Our target is a Rho termination factor N-terminal domain-containing protein from Streptococcus: MKKYIKENQVYTVQEGSELETQLIADGFEELAEDAKSELGKLNVKELTALALSHGLEVPEKAKKPEILKLLESNGVTIDE

Our starting binder is an antibody Fv: VH: EVKLEESGGGLVQPGGSMKLSCAASGFTFSLYIMDWVRQSPEKGLEWVAEINIEKLGGAIHYAESVKGRFTVSRDDSKSSVYLQMNSLRAEDTGIYYCSGRSRRYWGQGTLVTVSA VL: QVVLTQSPGIMSASPGEKVTITCSASSSVDEIYWFQQKPGTSPKLWIYSTSNLASGVPARFRGSGSGTSYSLTISRMEAEDAATYYCQQDSDDSVTFGGGTKLEIK

Predicted structure:
Amino acid sequence: MKKYIKENQVYTVQEGSELETQLIADGFEELAEDAKSELGKLNVKELTALALSHGLEVPEKAKKPEILKLLESNGVTIDE
Amino acid sequence: EVKLEESGGGLVQPGGSMKLSCAASGFTFSLYIMDWVRQSPEKGLEWVAEINIEKLGGAIHYAESVKGRFTVSRDDSKSSVYLQMNSLRAEDTGIYYCSGRSRRYWGQGTLVTVSA
Amino acid sequence: QVVLTQSPGIMSASPGEKVTITCSASSSVDEIYWFQQKPGTSPKLWIYSTSNLASGVPARFRGSGSGTSYSLTISRMEAEDAATYYCQQDSDDSVTFGGGTKLEIK
């Protein structure tokens, strides 16, 4: 299963499905499973602190999927 | 290996003071919010305080039950977080844990006993 | 401040039984975390972001819910699942835990 995000909307789809193809065509971007797995263990407050510490702008009241995408898009990883 | 190690607990009389320390290793301490959480048989787990990263001004929040009596601080150069406890009460008795990365990591705890 | 109310406070289950522990929030929250604790040990992150199992957590565990109503479910009780479970939420200026549910094996 893969997750796709656009703005505040997140969908979970079967890999290779027609729905995945439609989401990609509609401008949704994949949430990486590995980054989501490790970064996803952090709460919104922690993810926000991490993003701000890397000089990224976090929208007020951003939801967790949005912050995860922001971090992933900028190559931020978690110290393991 | 991530490690959090609390120290400084012990027996103290009501109205007394005590300072707890927590030394961290195995992760980039300066990037993460740190918490103190305590536990007693009567109340279970009770969050005490959080302190944000120094880069963002080190914002602090306290549980209402400890506001004005407890002070949390951190020293990123020593990978450490501290809890200064003043005006201690019997209800502050418990095991005090240091935790971090959204309570992903926990120390083993240090026992604080407030008794006459 | 958001208050989390867990139910039941204590329960017993036989091996193989389905177990459900609930966590009610006094106002809507975005997600709940669950911690498992056994006597003499520190709490362990068990379920994060409402429904995701932490590393090493058996597949028989499930987290679910939204808004003010959340639950932890064990599809088939095992002896090693006997523990106290706490739910937890984060707000902008505070963190709150539920009162805990002590789960015993019959």

The site is mostly helical. It centres on target residues S37 to S53, including a loop at L42 and N43, and extends to K63, K64 and the tail around I78. Numbering runs sequentially along each chain. Every structure and effect on binding here is a model's presumably reasonable guess, not a measurement. We build each mutant on the best design so far, which we call the template.

## Light-chain N52S

We begin in CDR-L2, where light-chain N52 has no lasting contact with the target. Serine is predicted to leave binding about the same, so we keep the template. It makes no steady contact either, which probably explains the indifference, although hydrogen bonds shift elsewhere.

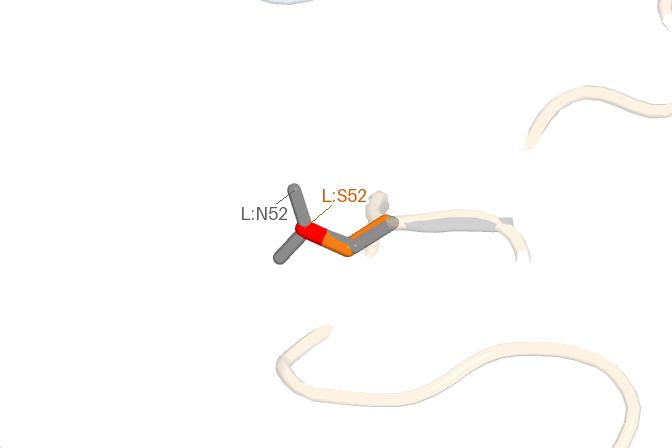
Light-chain N52S, with the old side chain gray and the new one orange; target residues, blue in the close-ups, are too distant to appear here. Here and below, any dashes link polar atoms that lie close in one sampled model; only those that persist from model to model count as bonds in the text.

## Light-chain S49V

In the same loop, light-chain S49 just brushes target G40 and K64. Valine is predicted to weaken binding. The model finds no reliable pose; perhaps a branched side chain needs too much room.

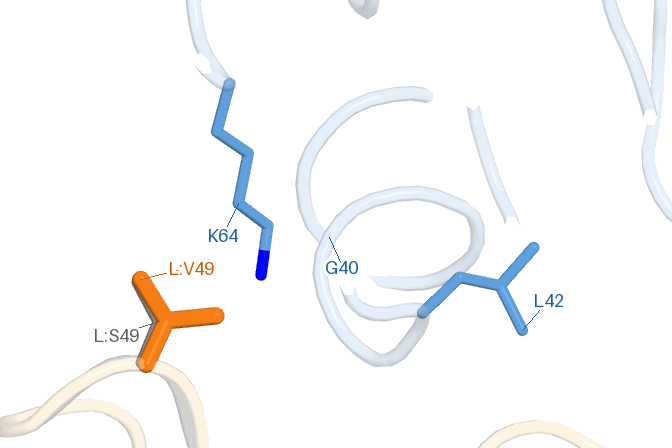
Light-chain S49V, overlaid on the template's pose beside target G40, L42 and K64.

## Light-chain S49E

What if that serine becomes glutamate, putting a negative charge near target K64? The prediction is weaker binding. With no dependable structure, we can only suspect that the added length outweighs any attraction.

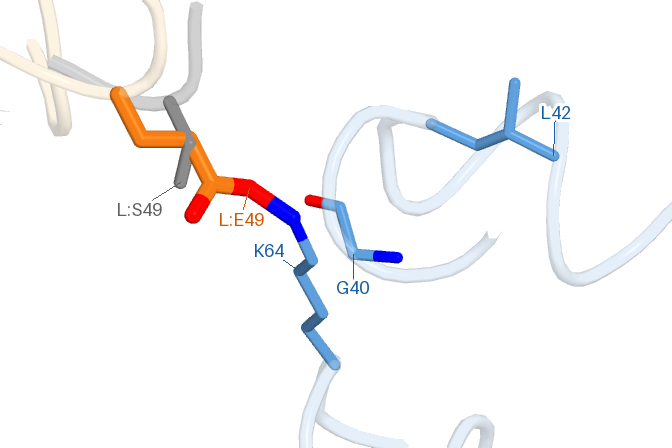
Light-chain S49E with target G40, L42 and K64.

## Light-chain S55G

Light-chain S55, also in CDR-L2, grazes target K41. With glycine, predicted binding is essentially unchanged, and the serine stays. The glycine only skims target A32, E33 and D34, so neither residue seems to contribute much here.

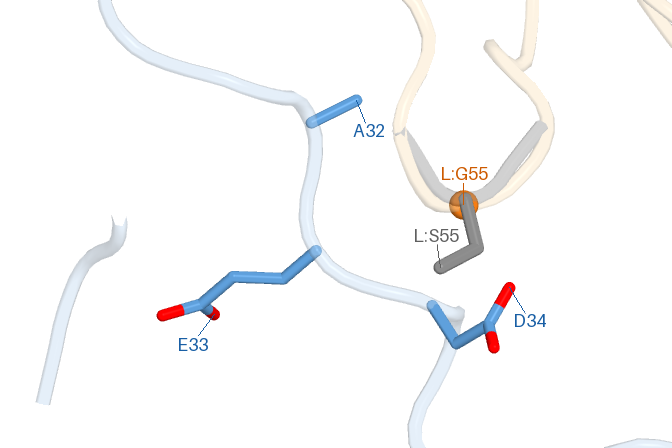
Light-chain S55G with target A32, E33 and D34.

## Heavy-chain L56F

Over in CDR-H2, heavy-chain L56 rests against target A49 and L52. Changing it to phenylalanine is predicted to weaken binding. No convincing pose emerges, but this helical surface may accommodate leucine more easily than a rigid ring.

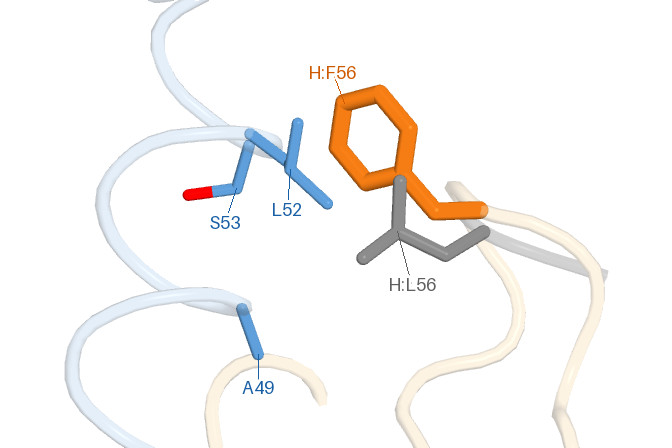
Heavy-chain L56F with target A49, L52 and S53.

## Light-chain S49W

We return to light-chain S49, at the edge of target G40 and K64, with tryptophan. This is expected to weaken binding, and the pose is uncertain. Branched, acidic and aromatic replacements have all lost to serine, suggesting that small size matters.

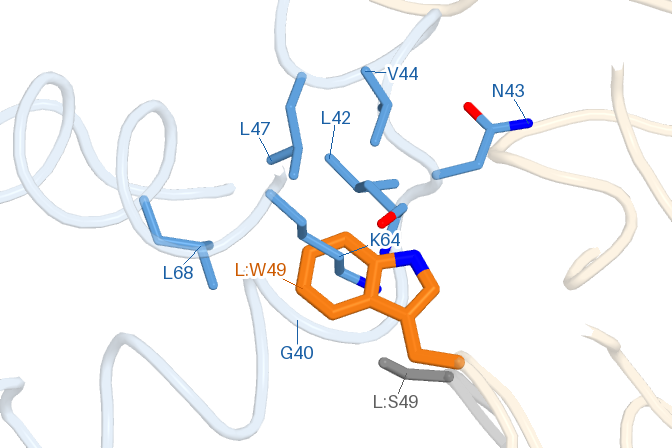
Light-chain S49W, overlaid on the template's pose among target residues including G40, L42, V44 and K64.

## Heavy-chain I33F/R101M with light-chain D90R

Heavy-chain I33 lies against target K45, E46 and A49, while heavy-chain R101 meets target L42, I78 and D79. Light-chain D90 hydrogen-bonds to target N43. Replacing them together is predicted to weaken binding, leaving no trustworthy pose. Turning aspartate into arginine near a lysine-rich surface looks costly, but we cannot single it out.

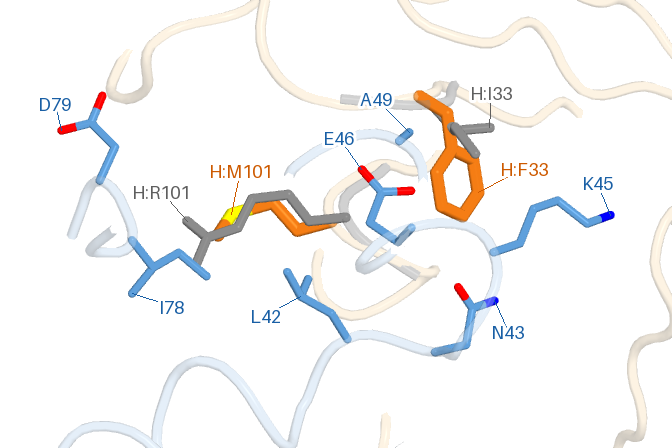
Heavy-chain I33F/R101M, overlaid on the template's pose near target L42, K45, E46, A49 and I78.

## Heavy-chain I53R with light-chain Y33T/Y48E

Heavy-chain I53 scarcely reaches target A49 and S53. Light-chain Y33 contacts target N43 and K64, and light-chain Y48 covers target G40 and K41. The model expects this combination to weaken binding and cannot place it confidently. Losing both aromatic rings is one plausible cause, though the arginine could also contribute.

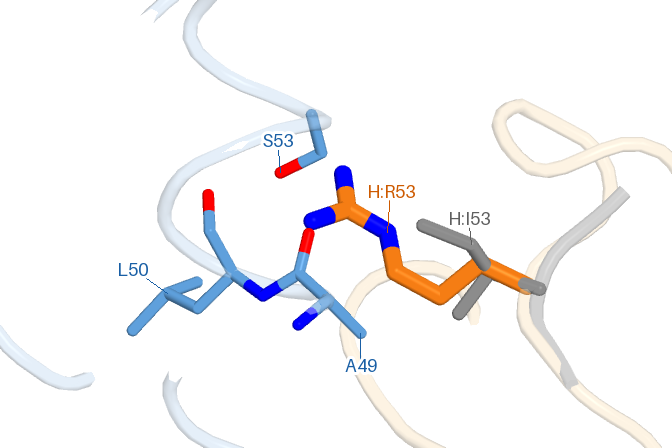
Heavy-chain I53R, overlaid on the template's pose beside target A49, L50 and S53.

## Light-chain D90Y

Now light-chain D90, the CDR-L3 partner of target N43, changes alone. Tyrosine is predicted to weaken binding. Its contacts are unresolved, but a bulky ring probably cannot reproduce the short aspartate's hydrogen bond.

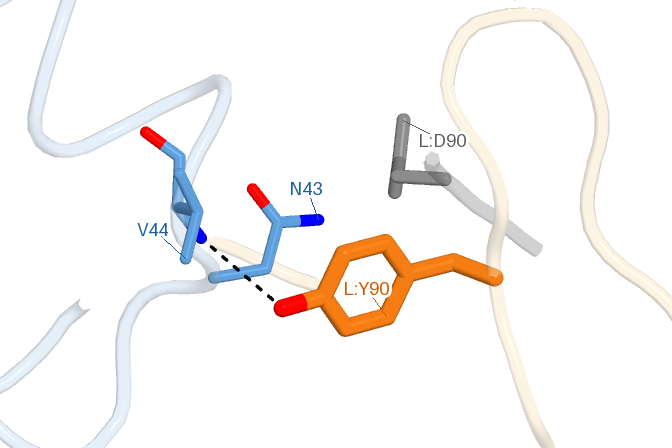
Light-chain D90Y with target N43 and V44.

## Heavy-chain L31F

Our template is still the starting design, where heavy-chain L31 in CDR-H1 leans on target L50. Phenylalanine is predicted to strengthen binding, and this mutant becomes the template.

The ring keeps target L50 and also reaches S53 and H54, so broader packing is the likely benefit. Elsewhere, heavy-chain Y32 now touches target L50, light-chain L45 meets target K41, and the backbone of heavy-chain S102 hydrogen-bonds to target E46.

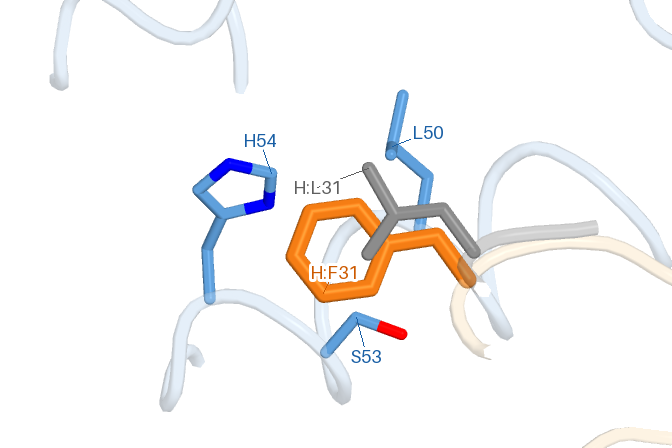
Heavy-chain L31F with target L50, S53 and H54.

## Heavy-chain Y32W

Next door, heavy-chain Y32 sits against target E46 and L50. Tryptophan is predicted to weaken binding greatly. We have no reliable pose, so we can only guess that the larger ring fits poorly in this template.

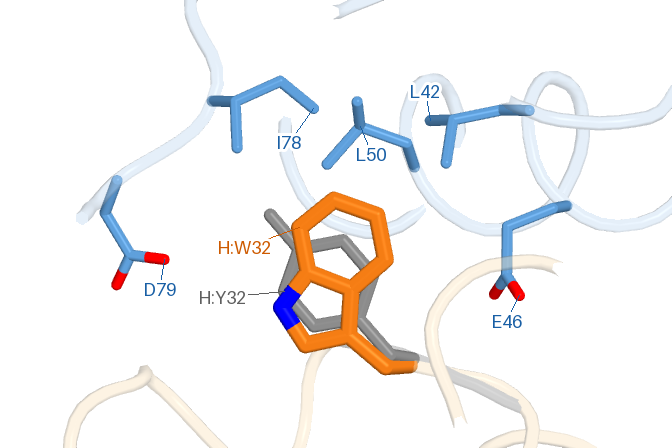
Heavy-chain Y32W, overlaid on the template's pose near target L42, E46, L50 and I78.

## Light-chain E31Y

In CDR-L1, light-chain E31 lies along target K64 and forms a salt bridge with it. Putting tyrosine here weakens predicted binding. The complex is poorly defined, and in this setting the ring apparently fails to repay the lost charge pair.

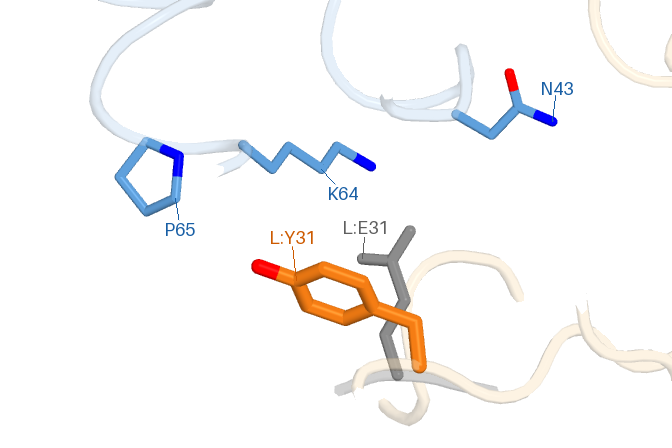
Light-chain E31Y with target N43, K64 and P65.

## Heavy-chain Y32W/E50D with light-chain E31Y

Now take those two mutations together, and also shorten heavy-chain E50, which touches target K45 and forms a salt bridge with it. The combination is predicted to strengthen binding greatly, and we carry all three mutations forward.

Heavy-chain W32 nestles against target L42, E46 and I78, while heavy-chain D50 keeps the salt bridge. Light-chain Y31 contacts target V44 and K64 and hydrogen-bonds to the V44 backbone. On the heavy chain, H61, R101 and S102 gain polar contacts with target K45, E38 and E46, respectively, while heavy-chain F31 leaves target L50, S53 and H54.

Notice that both aromatic mutations lost on their own. Perhaps the shorter acid lets the interface settle differently, or the rings need each other. We never see heavy-chain E50D alone, so the credit belongs to the combination.

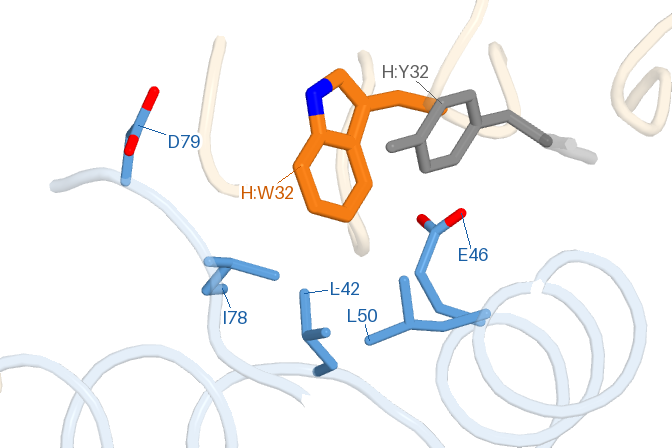
Heavy-chain Y32W in the combined mutant, with target L42, E46, L50, I78 and D79.

## Heavy-chain W32N/N52I with light-chain D90N

Heavy-chain W32 now bears on target L42, E46 and I78, heavy-chain N52 grazes target A49, and light-chain D90 still holds target N43. Mutating them together is expected to weaken binding sharply, and no clear pose remains. Removing the tryptophan's broad surface is a reasonable suspect, but the effects are not separated.

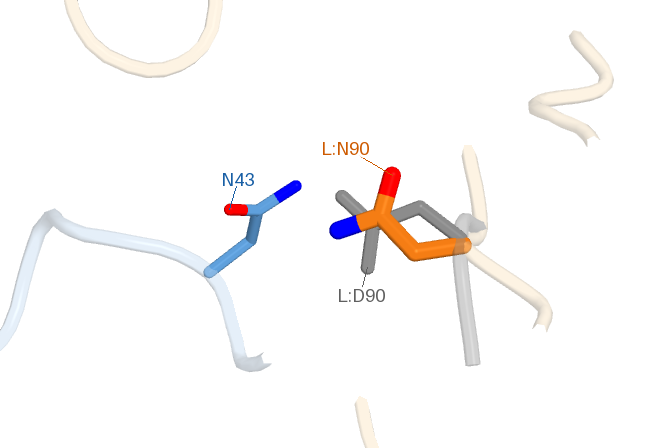
Light-chain D90N, overlaid on the template's pose beside target N43.

## Heavy-chain S102A

In CDR-H3, heavy-chain S102 tucks against target L42 and N43 and hydrogen-bonds to N43 and E46. Alanine is predicted to weaken binding severely. The pose is uncertain, but only a hydroxyl has gone, which suggests that its hydrogen bonds anchor this region.

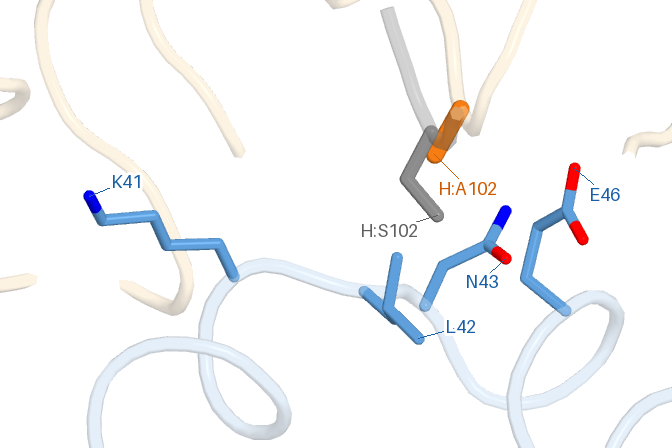
Heavy-chain S102A with target K41, L42, N43 and E46.

## Light-chain Y48Q

Light-chain Y48 is a framework residue lying over target G40 and K41. With glutamine, the model predicts much weaker binding and offers no dependable pose. A flat ring probably covers the exposed backbone at glycine better than a flexible polar side chain can.

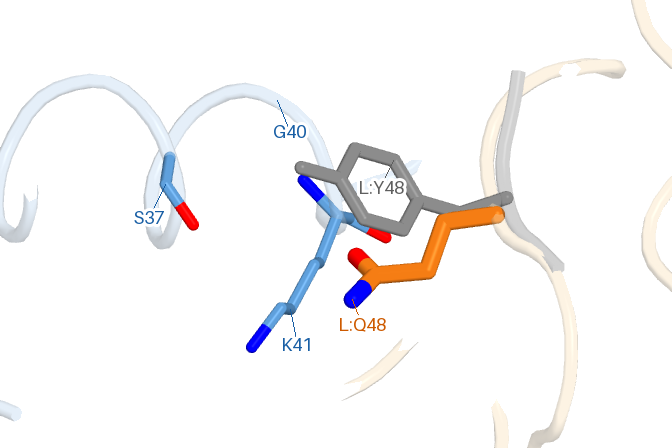
Light-chain Y48Q with target S37, G40 and K41.

## Heavy-chain R104V

Back in CDR-H3, heavy-chain R104 forms a salt bridge with target E38 but also sits near the positive charge of target K41. Valine is predicted to strengthen binding, and we keep it.

The valine packs against target K41, so trading repulsion for nonpolar contact apparently outweighs the lost bridge. Heavy-chain R101 still pairs with target E38 and gains contact with I78, while light-chain Y31 picks up target N43.

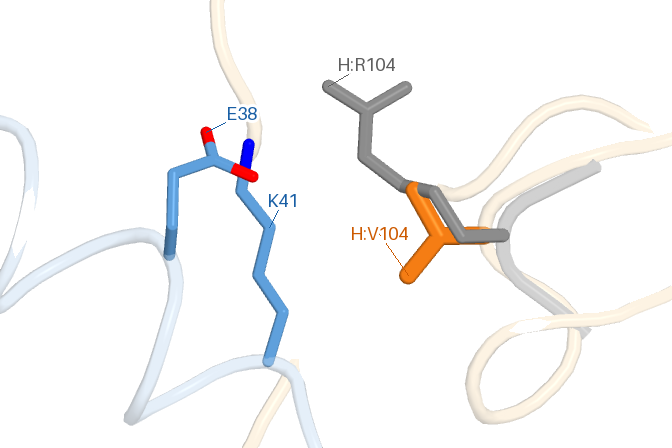
Heavy-chain R104V with target E38 and K41.

## What the predictions favor

Our best design carries heavy-chain L31F/Y32W/E50D/R104V and light-chain E31Y, and is predicted to bind far more strongly than the start: VH: EVKLEESGGGLVQPGGSMKLSCAASGFTFSFWIMDWVRQSPEKGLEWVADINIEKLGGAIHYAESVKGRFTVSRDDSKSSVYLQMNSLRAEDTGIYYCSGRSRVYWGQGTLVTVSA VL: QVVLTQSPGIMSASPGEKVTITCSASSSVDYIYWFQQKPGTSPKLWIYSTSNLASGVPARFRGSGSGTSYSLTISRMEAEDAATYYCQQDSDDSVTFGGGTKLEIK

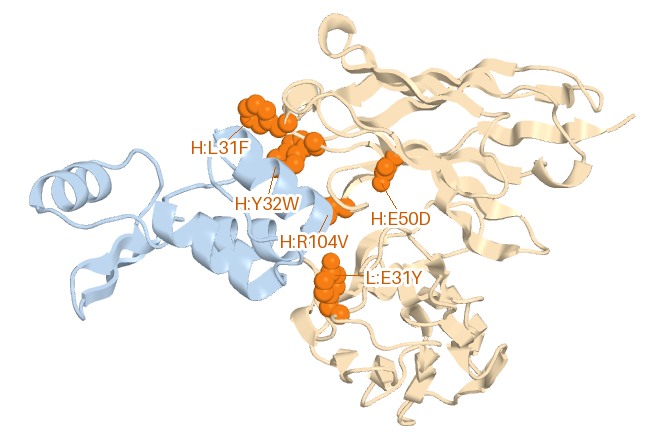
The final complex, with the target pale blue, the binder pale orange and the mutated side chains as orange spheres.

So what does this target want? At the centre, the predictions favor short hydrogen-bonding side chains: heavy-chain S102 for target N43 and E46, and light-chain D90 for N43. Acids at heavy-chain 50 and light-chain 30 pair with target K45 and K63. Around target K41, the model prefers packing from light-chain Y48 and an uncharged heavy-chain V104.

Aromatic rings at heavy-chain 32 and light-chain 31 cover target L42, I78 and V44, but we see a predicted benefit only when they arrive together with heavy-chain D50. Phenylalanine at heavy-chain 31 is favored when introduced, although it ends up against target E80.

The predictions argue against enlarging light-chain S49 or D90, putting a ring at heavy-chain L56, and removing the hydroxyl of heavy-chain S102 or the ring of light-chain Y48. They favor a compact polar centre, surrounded by compatible packing residues, with positive charge kept away from target K41.